# Side-chain changes in a minibinder against a GYD domain protein

The target was a GYD domain-containing protein from Pseudomonadota, possibly a single domain of the full protein. Its site was largely helical, with a hydrophobic patch bordered by charged side chains. The binder was a helical minibinder of 66 residues. All structures and outcomes described here were computed, and none was measured.

Target sequence: MSYVTVSNWNLESWDDSMLGIAQDKFVPMIQALGATTVSMVRTGDLSMMVVTHYPDGETAKIAAEKISEIRSEAAAEFSMSLVSVQAGEVLASG

Starting binder: SPAARLARRLANQMMRILPQLMATDDPAEIDRLAEELQAIYEAAGPTRERKLINDIFQIVLARKRQ

Modelled complex:
Amino acid sequence: MSYVTVSNWNLESWDDSMLGIAQDKFVPMIQALGATTVSMVRTGDLSMMVVTHYPDGETAKIAAEKISEIRSEAAAEFSMSLVSVQAGEVLASG
Amino acid sequence: SPAARLARRLANQMMRILPQLMATDDPAEIDRLAEELQAIYEAAGPTRERKLINDIFQIVLARKRQ
């Protein structure tokens, strides 16, 4: 069964250069850990959501330690803070 | 600082190699990319960013060599 994580973030400020850094650095890092898709979604003026799909929960579990380090690096790079993380198996999809 | 700018430049070079490793199943290309990444990583003292990239690269490399 595929597996999804969702993290929510508050930003201190928004800068368009963040898009290039996210696309060229953080997305590839997460993909390298086995993610099948990574979506970084702007949810408000100073808020963002990261939705990461994995092929199964084992891949997500193995990735989790390095994902924590990636989050710390992103927090420093973008001046943002982690609000919440939710995760689970995908029970239905289309 | 000049050291910080060098470290960031090297990190960017390492990040260009990572997708190439992910895209190939050719053992000769895998070996070449591993050598190139190692040389770039060792070109300066470690930083938190460059160590993270190297750690991720080693995870991918280990999976490719299974």
């Amino acid at each position: 069964m595929s597996y999804v994580t969702v993290s929510n973030w508050n930003l201190e400020s928004w800068d368009d250069s963040m898009l290039g850094i996210a696309q060229d650095k953080f997305v590839p890092m997460i993909q390298a850990l086995g993610a099948t898709t990574v979506s970084m979604v702007r949810t408000g003026d100073l808020s963002m959501m990261v939705v990461t799909h994995y092929p199964d929960g084992e891949t997500a579990k193995i990735a989790a330690e390095k994902i924590s380090e990636i989050r710390s690096e992103a927090a420093a790079e973008f001046s943002m803070s982690l609000v919440s993380v939710q995760a689970g198996e995908v029970l239905a999809s289309g | 600082s000049p050291a910080a700018r060098l470290a960031r430049r090297l990190a960017n070079q390492m990040m260009r190699i990572l997708p190439q490793l992910m895209a190939t199943d050719d053992p000769a290309e895998i070996d070449r990319l591993a050598e190139e990444l190692q040389a770039i990583y060792e070109a300066a003292g470690p930083t938190r960013e460059r160590k993270l990239i190297n750690d991720i690269f080693q995870i991918v490399l280990a999976r490719k060599r299974q």

The target's patch comprised Pro28, Met29, Ala32, Leu33 and Ile70, with Asp24, Lys25, Lys66, Glu69, Glu73 and Glu77 around it. The binder met this surface with its first and third helices. Every substitution below was made in the binder, with the starting design as the initial running best.

## Glu49Val and Ile53Leu

On helix 3, Glu49 formed a salt bridge with target Lys25 and lay against Glu73, while Ile53 touched target Met29. The predicted outcome was a large loss of affinity. Leu53 still reached Met29, but Val49 only grazed its neighbours, and binder Leu52 lost contact with Glu73. The missing salt bridge was a plausible cause, though neither substitution was tested alone.

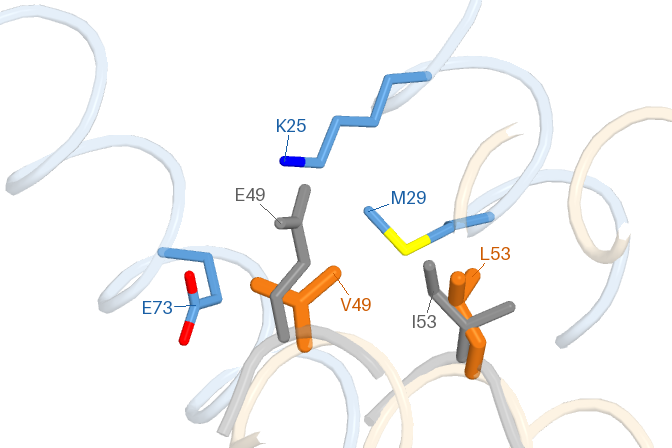
Glu49Val and Ile53Leu beside target Lys25, Met29 and Glu73, with old side chains in gray, new ones in orange and target residues in blue. The close-ups each come from a single predicted structure, whose polar contacts are dashed; the text goes by what most predictions agree on, which may be fewer bonds.

## Leu52Glu and Ile53Val

Leu52 sat among target Met29, Glu69, Ile70 and Glu73, with Ile53 also leaning on Met29. With both replaced, the computed verdict was severely impaired binding. The mutant could not be placed reliably on the target. A carboxylate probably suited this position poorly, facing both nonpolar side chains and acidic ones.

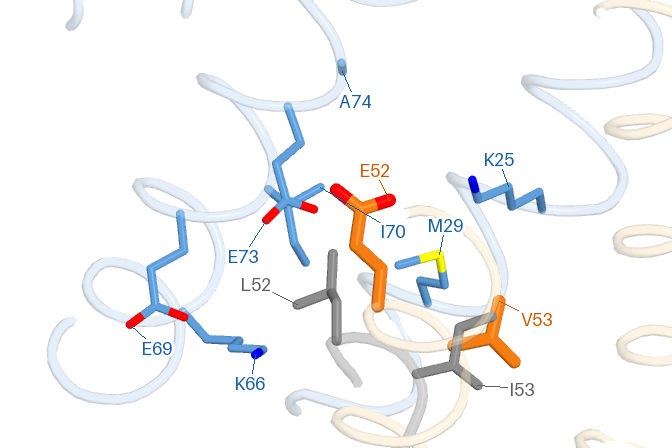
Leu52Glu and Ile53Val with target Met29, Glu69, Ile70 and Glu73.

## Leu52Val and Arg63Asn

This mutant shortened Leu52 in the same niche and replaced Arg63, which hydrogen-bonded to the backbone of target Ala32 and Leu33. It was predicted to bind far worse. Val52 merely brushed its surroundings, Asn63 made no lasting contact, and binder Ile53 left Met29. Both new side chains seemed too short to reach their partners.

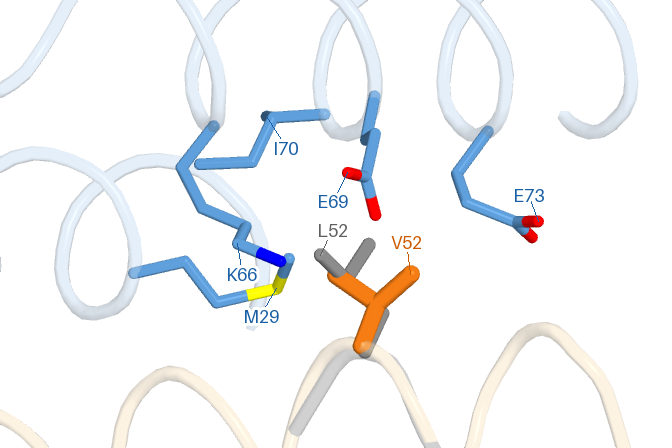
Leu52Val among target Met29, Lys66, Glu69, Ile70 and Glu73.

## Glu49Ile and Ile56Leu

Glu49 paired with target Lys25, and Ile56, further along helix 3, covered target Met29, Leu33 and Ile70. Introducing these substitutions sharply lowered the predicted affinity. No dependable binding geometry emerged, so contacts could not explain the result. Loss of the charge, altered branching at position 56, or both may have been responsible.

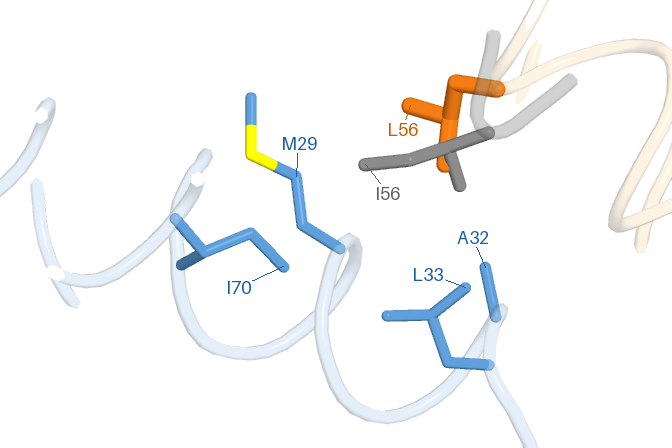
Ile56Leu, with the mutant laid onto the earlier design's pose, beside target Met29, Ala32, Leu33 and Ile70.

## Arg48Asn and Ile56Thr

Arg48 made a salt bridge from helix 3 to target Glu73, and Ile56 lay on the hydrophobic patch. The modelled mutant engaged the target less tightly than the running best did. Asn48 hardly reached Glu73, while Thr56 kept Met29 and Leu33 but lost Ile70. A smaller, partly polar residue probably covered the patch less well, and the lost bridge may have added to the cost.

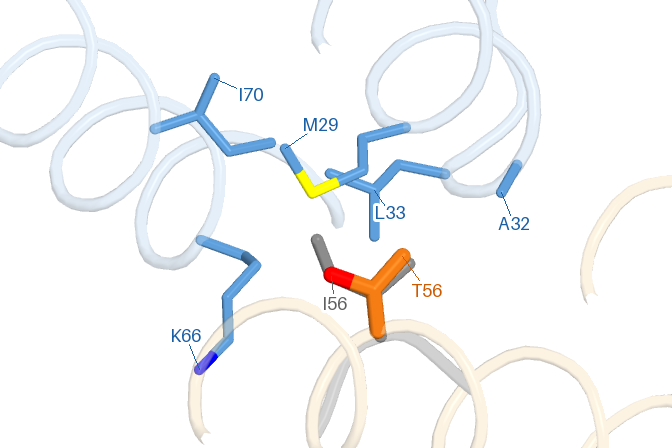
Ile56Thr against target Met29, Leu33 and Ile70.

## Arg8Lys, Ile40Val and Ala43Lys

Arg8, on helix 1, bridged to target Glu77 near the like charge of Lys25. Ile40 and Ala43, on helix 2, had no persistent target partners. Against the running best, this mutant was predicted to bind tighter, and all three substitutions were carried forward. Lys8 kept arginine's neighbours and the other two stayed off the interface, so the contacts did not explain the gain.

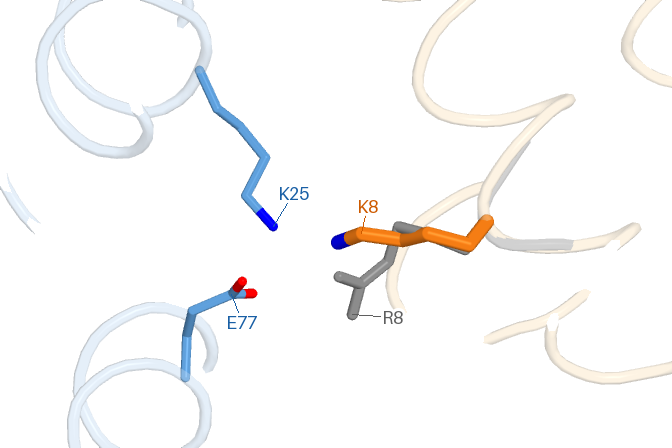
Arg8Lys near target Lys25 and Glu77.

## Glu49Asp and Ile56Val

In the new running best, Glu49 still paired with target Lys25, and Ile56 touched target Met29, Leu33, Lys66 and Ile70. Shortening both gave a predicted loss of affinity. Asp49 preserved the salt bridge but no longer rested on Glu73, Val56 lost Ile70, and binder Ile53 came off Met29. Reach apparently mattered even when chemical character was conserved.

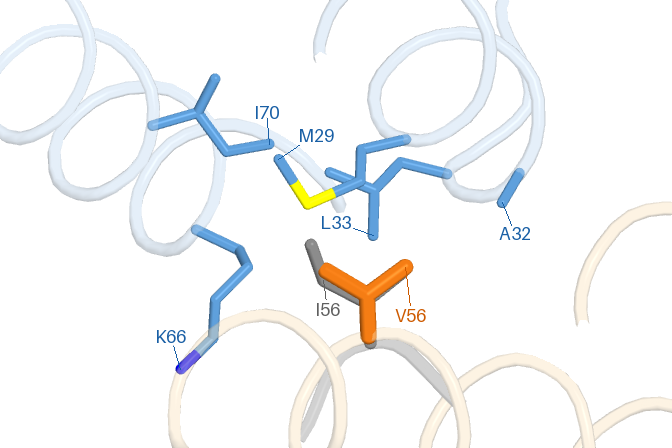
Ile56Val beside target Met29, Leu33, Lys66 and Ile70.

## Lys8Arg, Glu35Lys and Ala62Pro

Lys8 bridged to target Glu77, whereas Glu35 on helix 2 and Ala62 on helix 3 made no sustained contact. With these substitutions, computed binding was greatly impaired. Arg8 retained the bridge, and the other two remained out of contact. Proline, which lacks the amide hydrogen needed within a helix, may have disturbed helix 3 beside binder Arg63, but its effect was not isolated.

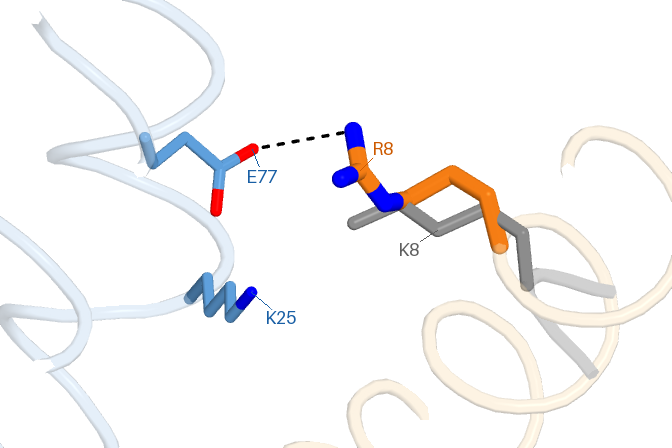
Lys8Arg near target Lys25 and Glu77.

## Glu49Ser, Ile56Arg and Arg63Asn

These substitutions replaced the partner of target Lys25, the isoleucine on the patch, and the arginine holding the backbone of target Ala32 and Leu33. The mutant was expected to bind much worse. Its position on the target was uncertain. Forcing a charge onto the patch while removing polar anchors on either side was a likely explanation.

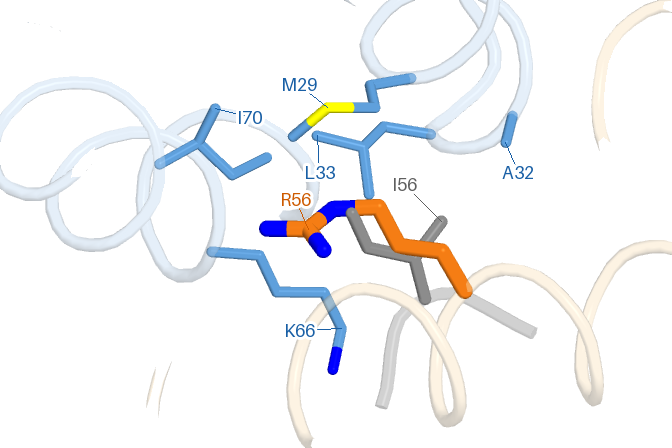
Ile56Arg with target Met29, Leu33, Lys66 and Ile70.

## Pro19Lys and Arg50Ala

Neither Pro19 on helix 1 nor Arg50 on helix 3 touched the target consistently. Replacing them raised the predicted affinity, and both substitutions joined the running best. Lys19 lay against target Asp24 and Pro28 and hydrogen-bonded to the Asp24 backbone. Ala50 stayed clear, and binder Leu52 and Ile56 gave up contact with target Lys66. The lysine probably helped by extending the interface, although removing a helical proline or changing position 50 could also have contributed.

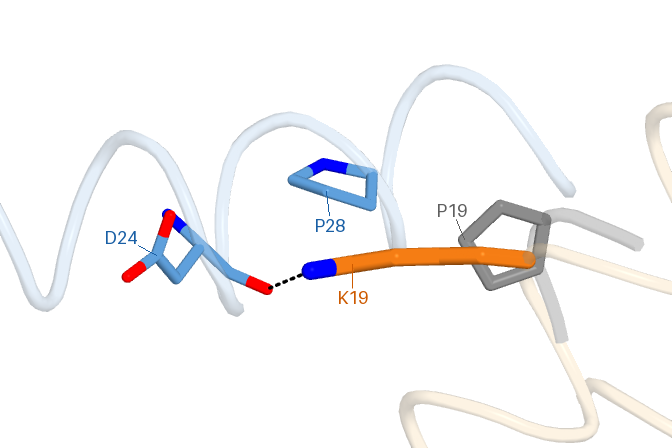
Pro19Lys beside target Asp24 and Pro28.

## Met15Ser and Arg48Gln

Met15 stretched from helix 1 across target Lys25 and Met29, while Arg48 by now only skimmed target Ser72 and Glu73. The modelled mutant held the target far less tightly than the running best did. Ser15 kept Lys25 but lost Met29, and Gln48 remained marginal. Binder Ile53 and Ile56 also lost Met29 and Leu33 respectively, suggesting that the long methionine had supported the surrounding packing.

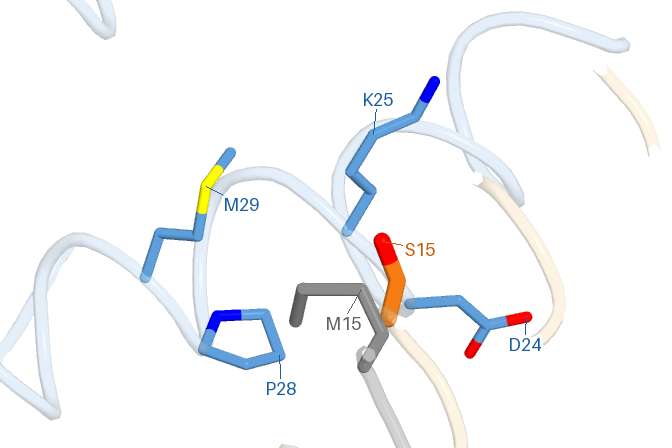
Met15Ser facing target Asp24, Lys25, Pro28 and Met29.

## Lys8Met, Arg48Gln and Ile56Met

Lys8 paired with target Glu77, Arg48 was peripheral, and Ile56 covered target Met29, Leu33 and Ile70. Compared with the running best, predicted binding was much weaker. Met8 left the target, Gln48 grazed Glu73, and Met56 traded Ile70 for Lys66. Binder Ile59 and Arg63 both lost their hold on Leu33. Flexible methionine may have fitted less well than isoleucine, compounding the loss of the bridge.

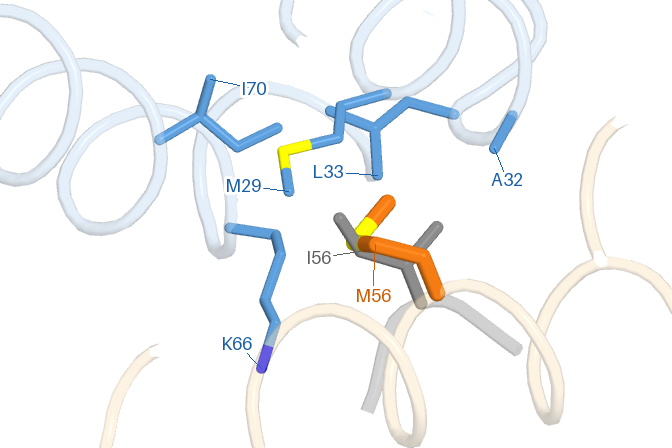
Ile56Met against target Met29, Leu33, Lys66 and Ile70.

## Lys19Leu and Asp55Trp

Lys19 contacted target Asp24 and Pro28, and Asp55 on helix 3 formed a salt bridge with target Lys66. The prediction was a large drop in affinity. Leu19 retained only Pro28, and Trp55 rested on Lys66 without pairing its charge. Binder Ile56, Ile59 and Arg63 all lost target Leu33, so the bulky ring may have shifted helix 3, adding to the polar losses.

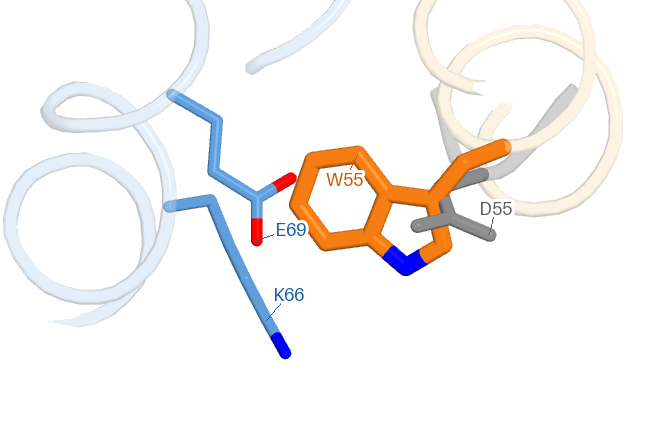
Asp55Trp beside target Lys66 and Glu69.

## Lys8Glu, Ile53Arg and Asp55Leu

Lys8 and Asp55 bridged to target Glu77 and Lys66 respectively, and Ile53 touched target Met29. The computed verdict on this combination was impaired binding. Glu8 disengaged and Leu55 scarcely met Lys66. Arg53 found a salt bridge with target Glu73 but sat close to Lys25, which lost its pairing with binder Glu49. The new bridge apparently did not repay those given up.

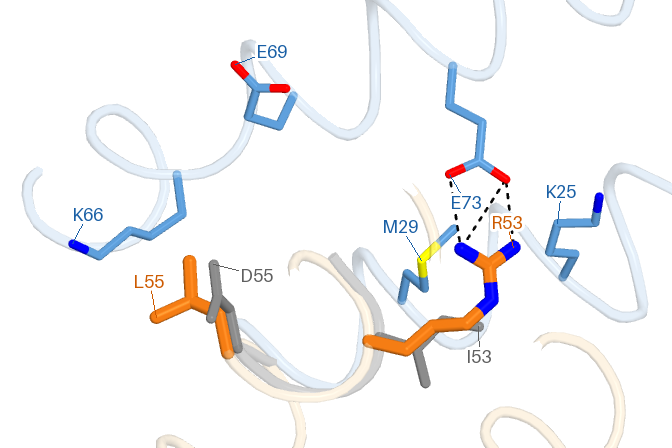
Ile53Arg and Asp55Leu with target Lys25, Met29, Lys66 and Glu73.

## Leu52Asn and Ile59Val

Leu52 filled its niche beside target Met29 and Ile70, and Ile59 on helix 3 touched target Leu33. This mutant was predicted to bind worse. Val59 kept Leu33, whereas Asn52 exchanged leucine's packing for a hydrogen bond to target Glu73. The salt bridges from binder Lys8 and Asp55 also disappeared. A polar contact seemed a poor replacement for nonpolar burial here.

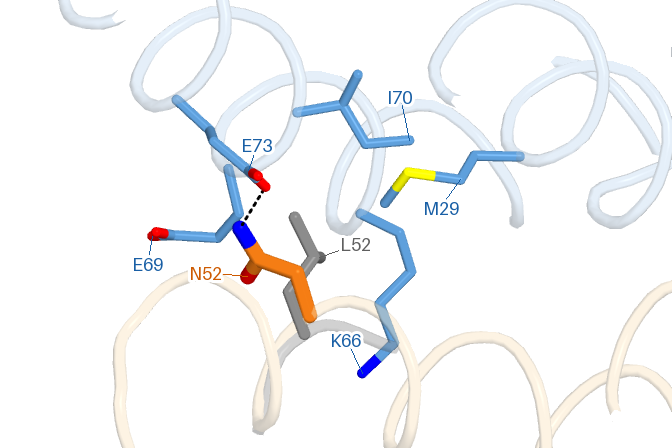
Leu52Asn among target Met29, Glu69, Ile70 and Glu73.

## Leu18Ile, Val60Met and Arg63Ala

Leu18 on helix 1 and Val60 on helix 3 converged on target Ala32, whose backbone Arg63 held along with that of Leu33. Introducing the three substitutions lowered the expected affinity. Met60 kept Ala32, but Ile18 only brushed it and Ala63 had no stable partner. Binder Met22 also moved from Ala32 to Pro28. Looser packing and lost backbone hydrogen bonds could each have contributed.

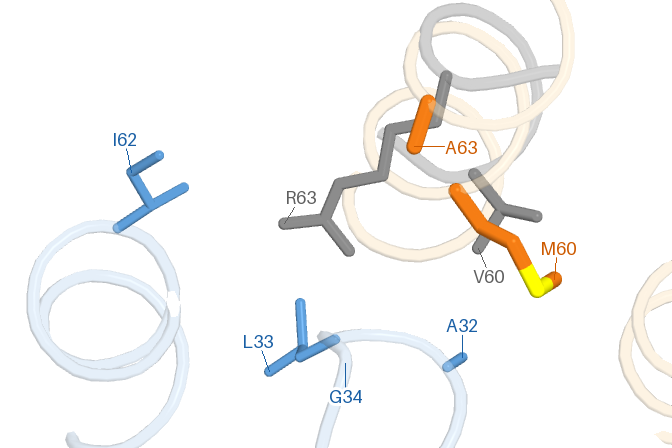
Arg63Ala and Val60Met near target Ala32, Leu33, Gly34 and Ile62.

## Arg48Pro, Glu49His and Arg63Gln

Arg48 skimmed target Ser72 and Glu73, Glu49 paired with target Lys25, and Arg63 bonded to the target backbone. The modelled mutant engaged much less tightly than the running best. His49 hydrogen-bonded to Glu73 but made no salt bridge, Pro48 was out of contact, and Gln63 hardly reached Ala32. Binder Lys8 also lost Glu77. These polar losses probably combined with strain from a helical proline.

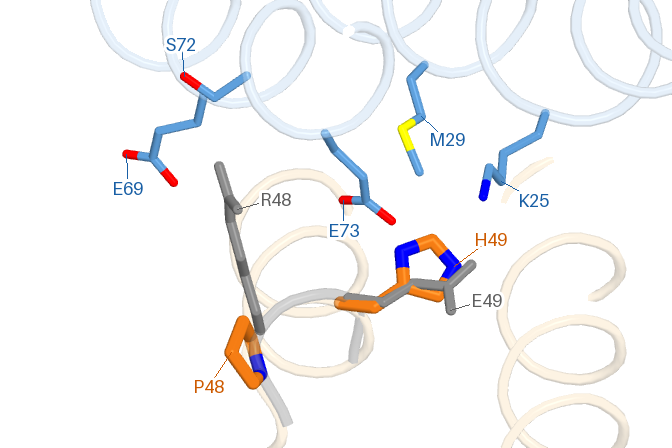
Glu49His and Arg48Pro beside target Lys25, Ser72 and Glu73.

## Met22Ile, Leu52Asn and Arg63Lys

Met22 on helix 1 lay over target Gln31 and Ala32, Leu52 occupied its niche, and Arg63 held the target backbone. Relative to the running best, this mutant was computed to bind far more weakly. Ile22 kept only Ala32, Asn52 swapped packing for hydrogen bonds to target Lys66 and Glu73, and Lys63 made only glancing contacts. Positive charge alone seemed unable to reproduce arginine's hydrogen bonding, though lost packing may have mattered as much.

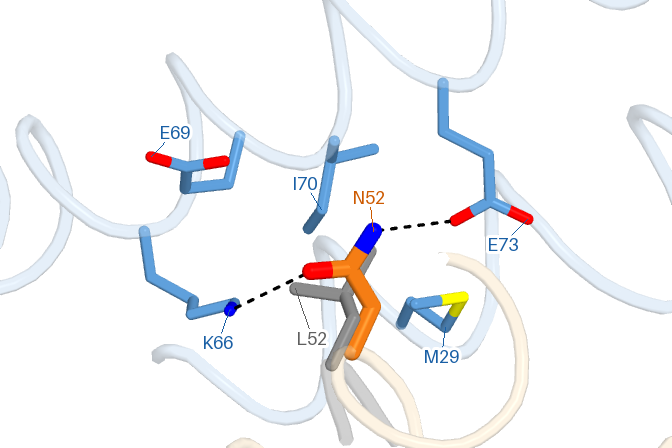
Leu52Asn with target Met29, Lys66, Ile70 and Glu73.

## The final design and what the target favored

The overall best was the design reached with Pro19Lys and Arg50Ala, which also carried Arg8Lys, Ile40Val and Ala43Lys. It was predicted to bind far better than the starting binder, and its interface was modelled with confidence.

Final binder: SPAARLAKRLANQMMRILKQLMATDDPAEIDRLAEELQAVYEKAGPTREAKLINDIFQIVLARKRQ

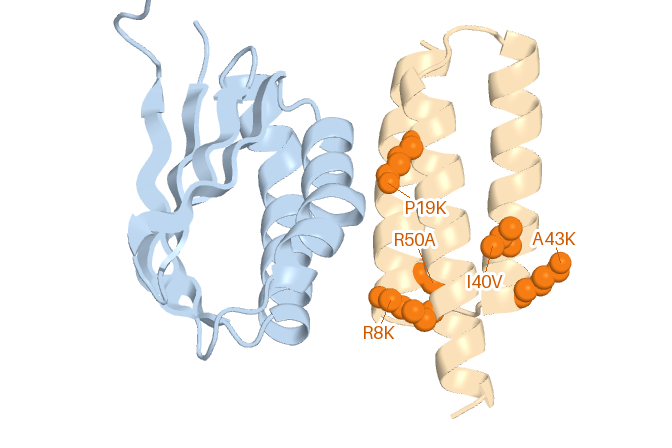
The whole final complex, with the target pale blue, the binder pale orange and side chains that differ from the start as orange spheres.

The predictions favored a closely fitted nonpolar centre. Binder Leu52 and Ile56 lay over target Met29 and Ile70, with Met15 and Ile53 also on Met29. Binder Ile56 and Ile59 covered target Leu33, and binder Leu18, Met22 and Val60 surrounded target Ala32.

Around that centre, they favored polar side chains with the charge and reach to meet a particular partner. Binder Lys8, Glu49 and Asp55 paired with target Glu77, Lys25 and Lys66 respectively. Binder Lys19 reached the target backbone at Asp24, as Arg63 did at Ala32 and Leu33.

Because substitutions always came in groups, the case for any single residue remained an inference. Taken together, the predictions argued against shortening, reshaping or adding polarity to the central side chains, especially at binder positions 52 and 56. They also argued against trading the rim's salt bridges for hydrophobic bulk, replacing Arg63, and putting proline into the binding helices.